Engineer: The target is a histidine kinase from Hyphomonadaceae, possibly just one domain of it.

Target sequence: MQPSLENVREAARLHCLRRMKILDSASDDAFDAITRAAARHFQTPIALVSLVDEKRQWFKSRVGLDVCETDREHSFCAHAVAMRDMFIVEDAQKDPRFQANPLVTGPPFIRFYAGAPINVNGYDLGTLCVIDTEPRTFSAVEQRELKRMAHLAKRQIKLKARMAGLEPVQALAPE

Starting minibinder: SNHPKKMLKGMSKPQQIKKLKEFLVEIKKTILELRLQIVQVRAKGGPDAEEKVEDLKEKLEDAQEELQDIREDLVEVANQ

Folding the sequences together gives this model.
């Protein structure tokens, strides 16, 4: 069976993600500053820098959540990556895609989700997202603000990748 | 670099080269799409056109970097 264009695009996205050397890396104050700022600014109990791997979403940074990863099958962030755009669910209990989702029917009992894709080198690797246990709207101004914070996360991912591996090849051409 | 082999683990050298060539085609399509979007945003105009173009140019530079990284991956695999 020949691979579809979606399969090739997803494989290329994962290749890009793995080159960034971000998955399973140690905690990082720069990413934690971004999630803390998002949680404070939007007044949500949960904020995450979530990276969408092949079978999981892995949290580079998290506020208000005790686990470091969940299954990709149940990920809200995976929808933002698939859409390649801001993804908002105002009330997950009223959304046919999520009303039976284990993250909605059980901990952390998600009701509201807004995720801005983190686009690195042409691919959406994950999201900066804010999550609440109560339904909520998300204005155009708030969407722009979340996107700006996601751009900060993109910059940190690229910086980390450069520090991790690019120096021996071209030390005089860093960003 | 040892990282391209981990990302394509379990593949033979010819299979790795084929996959990387597929990624090359995909990123070239992304580059073309971004260039088209810049033309479209400029033609439409509007209050935020310059900012949108600047954002798209940054994405274009990023995609061109990915293209170069894939080319380097191909050279590395070919030399193994």

What is the site like?

Analyst: It is largely helical and positively charged, with target Arg9, Arg19, Lys154 and Lys158 alongside His15, Tyr123 and nearby loops. All structures and outcomes here are computed predictions, untested by experiment.

Engineer: Is the binder mutant Leu20→Gln affinity-enhancing, affinity-reducing or neutral?

Analyst: Strongly affinity-reducing, by prediction. Leu20, in binder helix 2, only grazes target His15, yet the mutant cannot be placed reliably. That contact hardly explains the loss; perhaps leucine supports the binder's own fold.

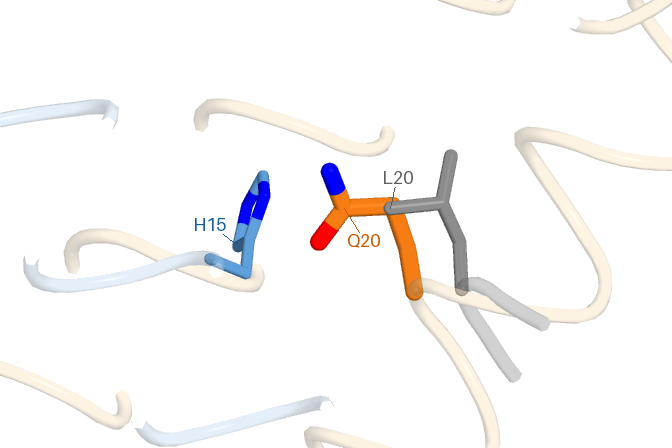
Leu20→Gln beside target His15, with the old side chain gray, the new one orange and the target blue. Dashes in these pictures mark polar contacts in a single prediction; the text follows the consensus of the predictions, so the two can differ.

Engineer: Choose a label for Glu66→His: beneficial, detrimental or neutral.

Analyst: Highly detrimental in the model. Glu66, in binder helix 3, forms a salt bridge with target Arg19 and rests against Cys16, Asn121 and Tyr123. Histidine gives no dependable complex, plausibly because it lacks the negative charge.

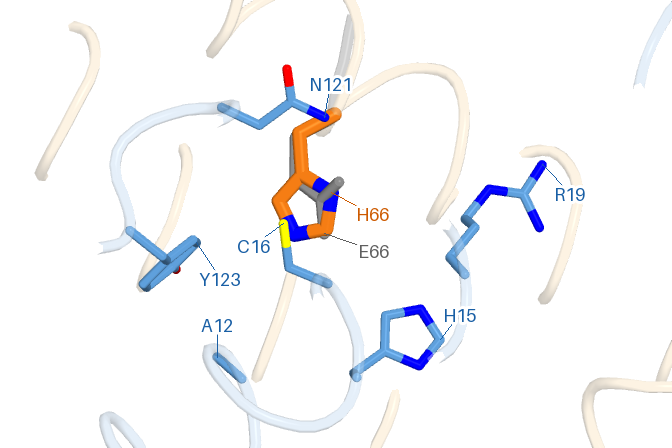
Glu66→His with target Cys16, Arg19, Asn121 and Tyr123.

Engineer: What would you expect Asp69→Phe to do to binding?

Analyst: I expect it to strengthen binding greatly. This helix 3 position gives up its salt bridge to target Arg19 but still lies against it, and the ring reaches target Leu166, Glu167 and Pro168. Binder Glu72 also engages that loop, and binder Glu65 gains a hydrogen bond to target Asn121. Covering the loop's nonpolar surface probably outweighs the lost charge pair. This mutant becomes the parent sequence.

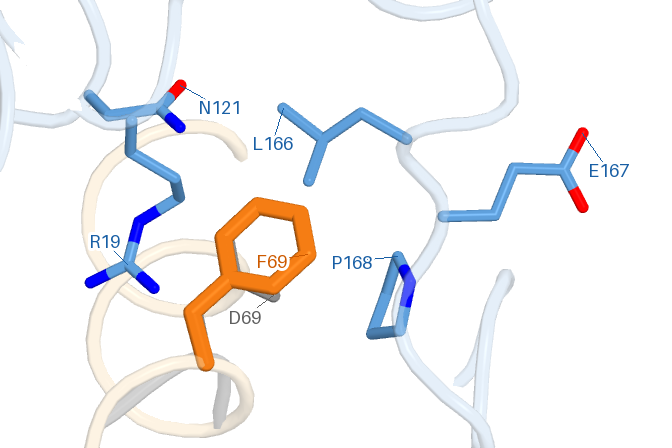
Asp69→Phe with target Arg19, Leu166, Glu167 and Pro168.

Engineer: In which direction does Glu26→Lys shift affinity?

Analyst: Sharply downward, the prediction says. Glu26, in binder helix 2, pairs with target Arg9 and touches Tyr123. Lysine leaves no convincing arrangement, presumably because two positive charges would meet.

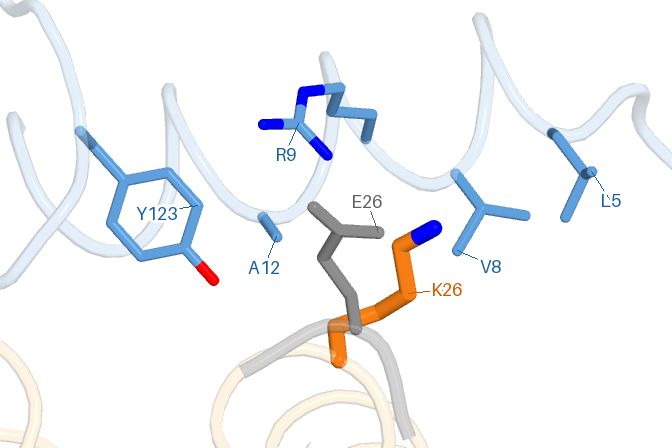
Glu26→Lys with target Val8, Arg9 and Tyr123.

Engineer: Would Glu26→Asp destabilise the complex?

Analyst: No, the modelled complex is stabilised. Aspartate keeps the salt bridge to target Arg9 and hydrogen-bonds to Tyr123, where glutamate simply leaned on it. The shorter side chain seems to position the same charge better. The edit joins the parent sequence.

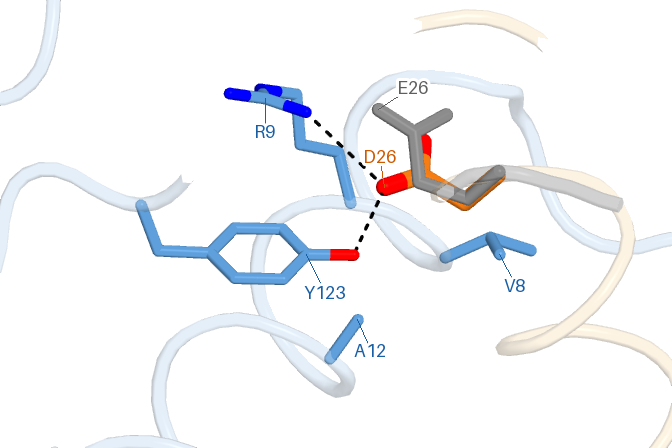
Glu26→Asp with target Arg9 and Tyr123.

Engineer: How would you classify Glu66→Leu?

Analyst: As severely reducing predicted affinity. Binder Glu66 contacts target Cys16, Asn121 and Arg19, whereas the mutant has no reliable placement. Neither leucine nor histidine can form the Arg19 salt bridge, which suggests that bulk alone is insufficient here.

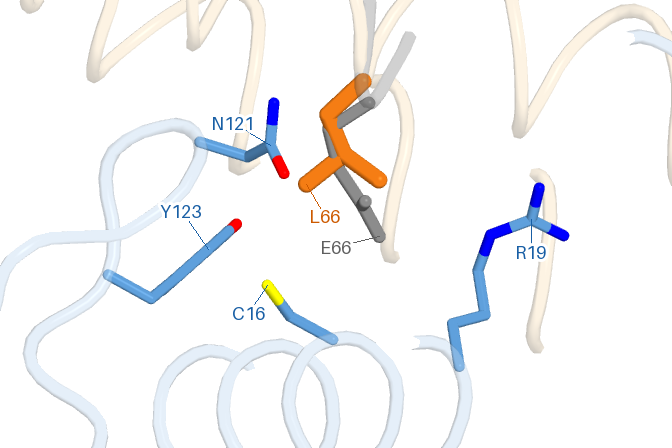
Glu66→Leu with target Cys16, Arg19, Asn121 and Tyr123.

Engineer: Which label fits Asp73→Val?

Analyst: Detrimental, as computed. Asp73, in binder helix 3, hydrogen-bonds to target His15 and pairs with Arg19. Valine merely brushes His15, and the binder sits differently, so those polar links probably help orient it.

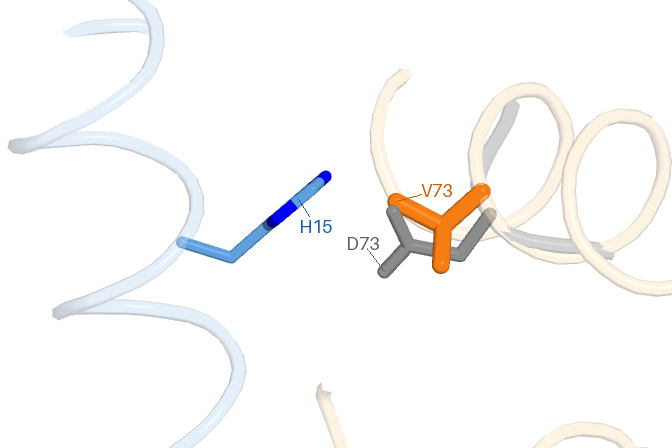
Asp73→Val near target His15, with the old binder laid onto the new pose.

Engineer: What might Ile70→Glu do to binding strength?

Analyst: It is predicted to weaken it greatly. Both side chains skim target Arg19 from helix 3, and glutamate also skims Tyr123. Elsewhere, binder Met7, Gln68 and Phe69 lose their respective contacts with target Arg18, Pro168 and Leu166, though binder Asn2 picks up target Leu23. A charge here may disturb the binder's packing.

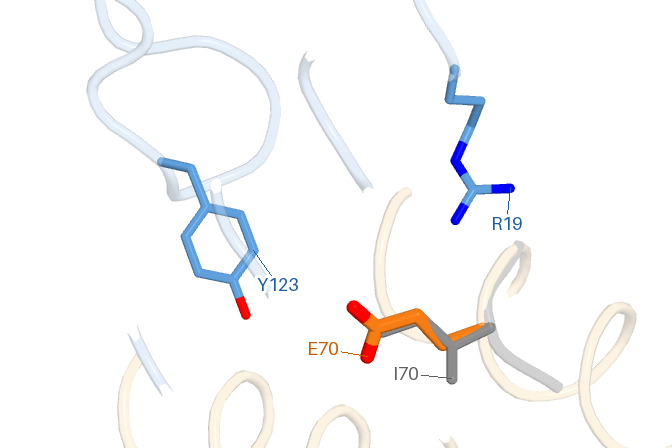
Ile70→Glu with target Arg19 and Tyr123.

Engineer: Predict which way Glu65→Gln moves affinity.

Analyst: Downward; computed affinity drops. Glu65, in binder helix 3, bridges to target Lys158 and Arg162 and touches Pro168. Glutamine offers only a hydrogen bond to Lys158, and binder Gln68 and Glu72 lose contacts with the target loop. The shapes are similar, so charge is the likely cause.

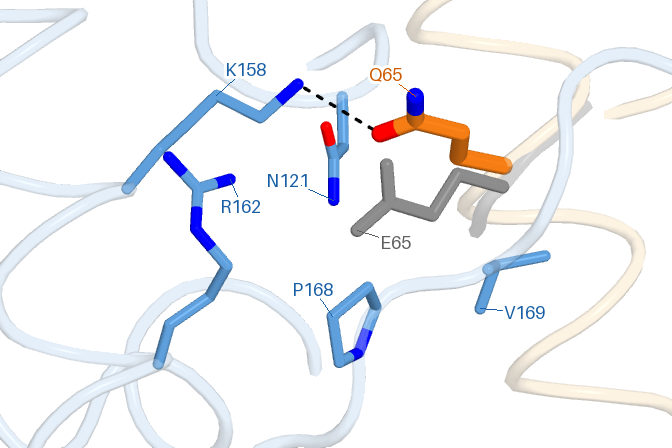
Glu65→Gln with target Lys158, Arg162 and Pro168.

Engineer: Would you expect Asn2→Arg to destabilise the complex?

Analyst: No, predicted stability stays about the same. Asn2, in a binder loop, makes a backbone hydrogen bond with target Lys21, while arginine finds no lasting partner. That link appears dispensable, and the parent sequence stands.

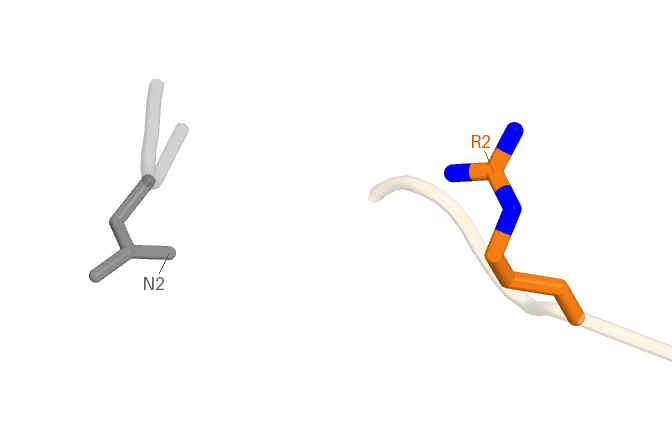
Asn2→Arg, with the old binder laid onto the new pose and no target residue close enough to draw.

Engineer: Classify the Glu72→Leu mutant.

Analyst: Neutral in the model. Glu72, in binder helix 3, touches target Pro168 and Val169 and hydrogen-bonds to the latter's backbone. Leucine retains only the packing against Val169. Binder Gln68 shifts to that valine too, and binder Glu65 gains a hydrogen bond to target Asn121, perhaps compensating. The edit is not kept.

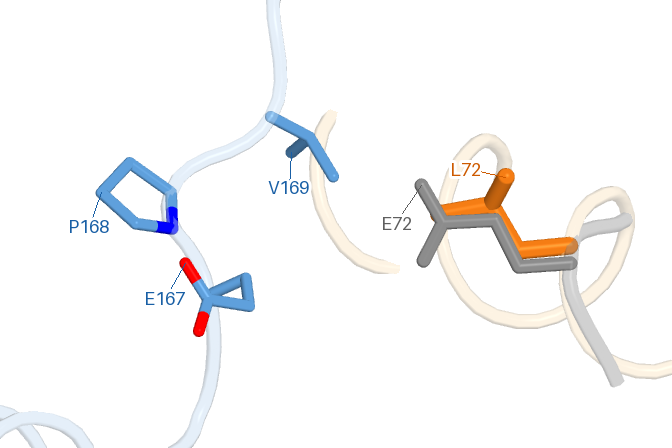
Glu72→Leu with target Glu167, Pro168 and Val169.

Engineer: Is Thr30→Ile beneficial, detrimental or neutral?

Analyst: Beneficial, by prediction. Thr30, in binder helix 2, hydrogen-bonds to target Arg9. Isoleucine instead nestles against target Arg9, Gly122 and Tyr123. Arginine's carbon stem and tyrosine's ring offer nonpolar surface, which probably rewards the larger hydrophobic side chain. The parent sequence takes this edit.

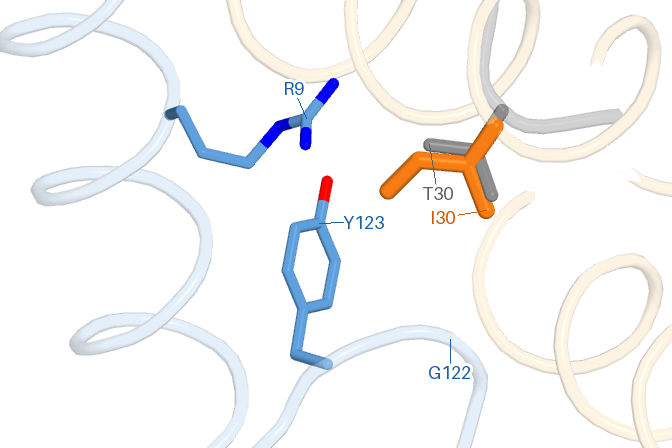
Thr30→Ile with target Arg9, Gly122 and Tyr123.

Engineer: What, if anything, does Ile70→Leu do to binding?

Analyst: Next to nothing is expected. Binder Ile70 lightly touches target Arg19, and leucine adds only a glancing contact with His15. Set beside the glutamate mutant, this suggests that hydrophobic character matters more than exact shape. Isoleucine stays.

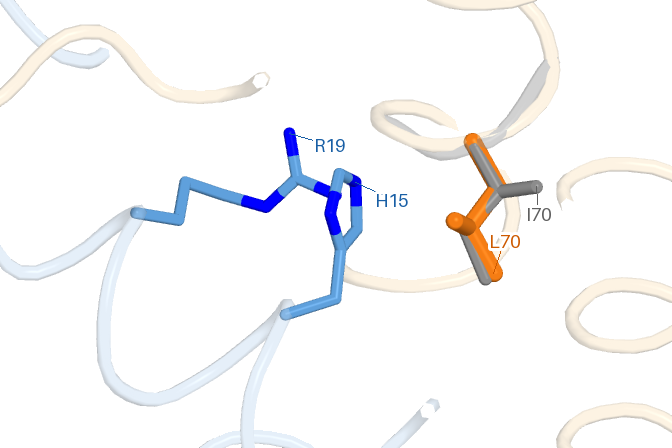
Ile70→Leu with target His15 and Arg19.

Engineer: Which way does Asp62→Arg shift affinity?

Analyst: Steeply downward in the prediction. Asp62, in binder helix 3, forms salt bridges with target Lys154 and Lys158. With arginine, no trustworthy complex emerges, probably because attraction turns into repulsion.

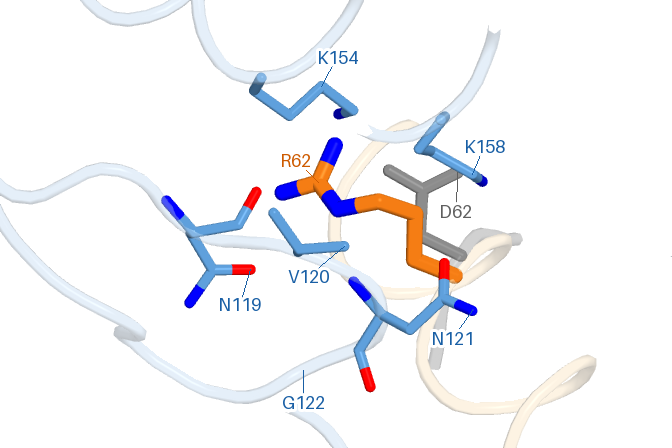
Asp62→Arg laid onto the earlier design's pose, with target Asn121, Lys154 and Lys158.

Engineer: Does Gly46→Asp destabilise the complex?

Analyst: No, modelled stability is essentially unchanged. Neither residue in this binder loop keeps contact with the target, so the added charge apparently has no partner. Glycine remains.

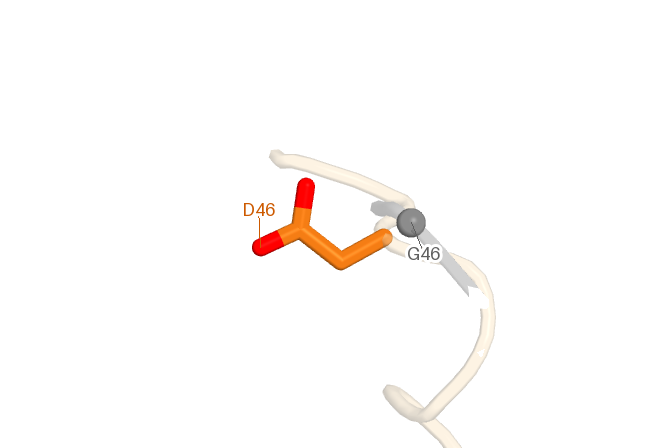
Gly46→Asp, with no target residue close enough to draw.

Engineer: How does Met7→Tyr classify?

Analyst: Neutral for predicted affinity. Met7, in binder helix 1, lies against target Leu14, His15 and Arg18. Tyrosine keeps the His15 and Arg18 contacts, which seems sufficient but brings no advantage. The parent sequence retains methionine.

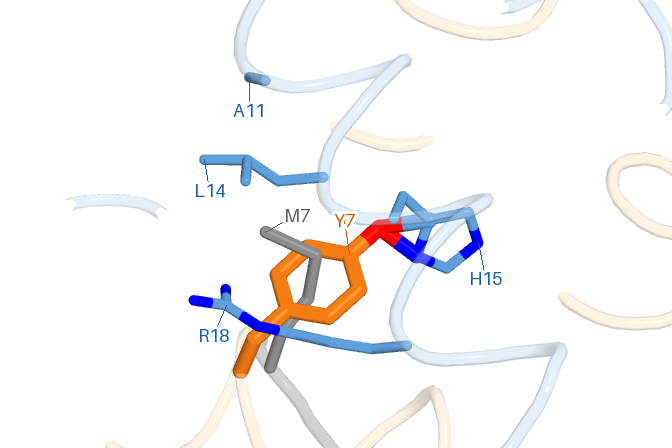
Met7→Tyr with target Leu14, His15 and Arg18.

Engineer: Which design is best overall?

Analyst: The one carrying Glu26→Asp, Thr30→Ile and Asp69→Phe. It is predicted to be far better than the start, with a confidently modelled interface.

Final sequence: SNHPKKMLKGMSKPQQIKKLKEFLVDIKKIILELRLQIVQVRAKGGPDAEEKVEDLKEKLEDAQEELQFIREDLVEVANQ

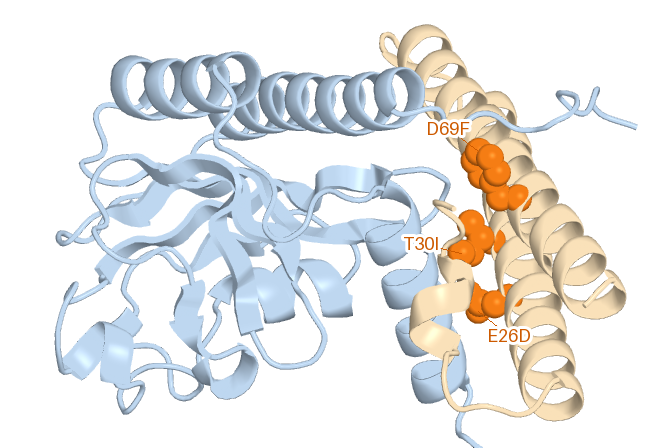
The final complex, with the target pale blue, the binder pale orange and the changed side chains as orange spheres.

Engineer: What does this target want from a binder?

Analyst: The predictions favor acidic side chains facing its positive charges: binder Asp26 at target Arg9, binder Asp62 at target Lys154 and Lys158, binder Glu65 also at Lys158, and binder Glu66 and Asp73 at target Arg19. Beside these they favor hydrophobic packing, even at the cost of a polar bond, with binder Phe69 against the target loop around Pro168 and binder Ile30 against target Tyr123. They argue against removing or reversing those charges, and against polar replacements for binder Leu20 and Ile70, even though both hardly meet the target.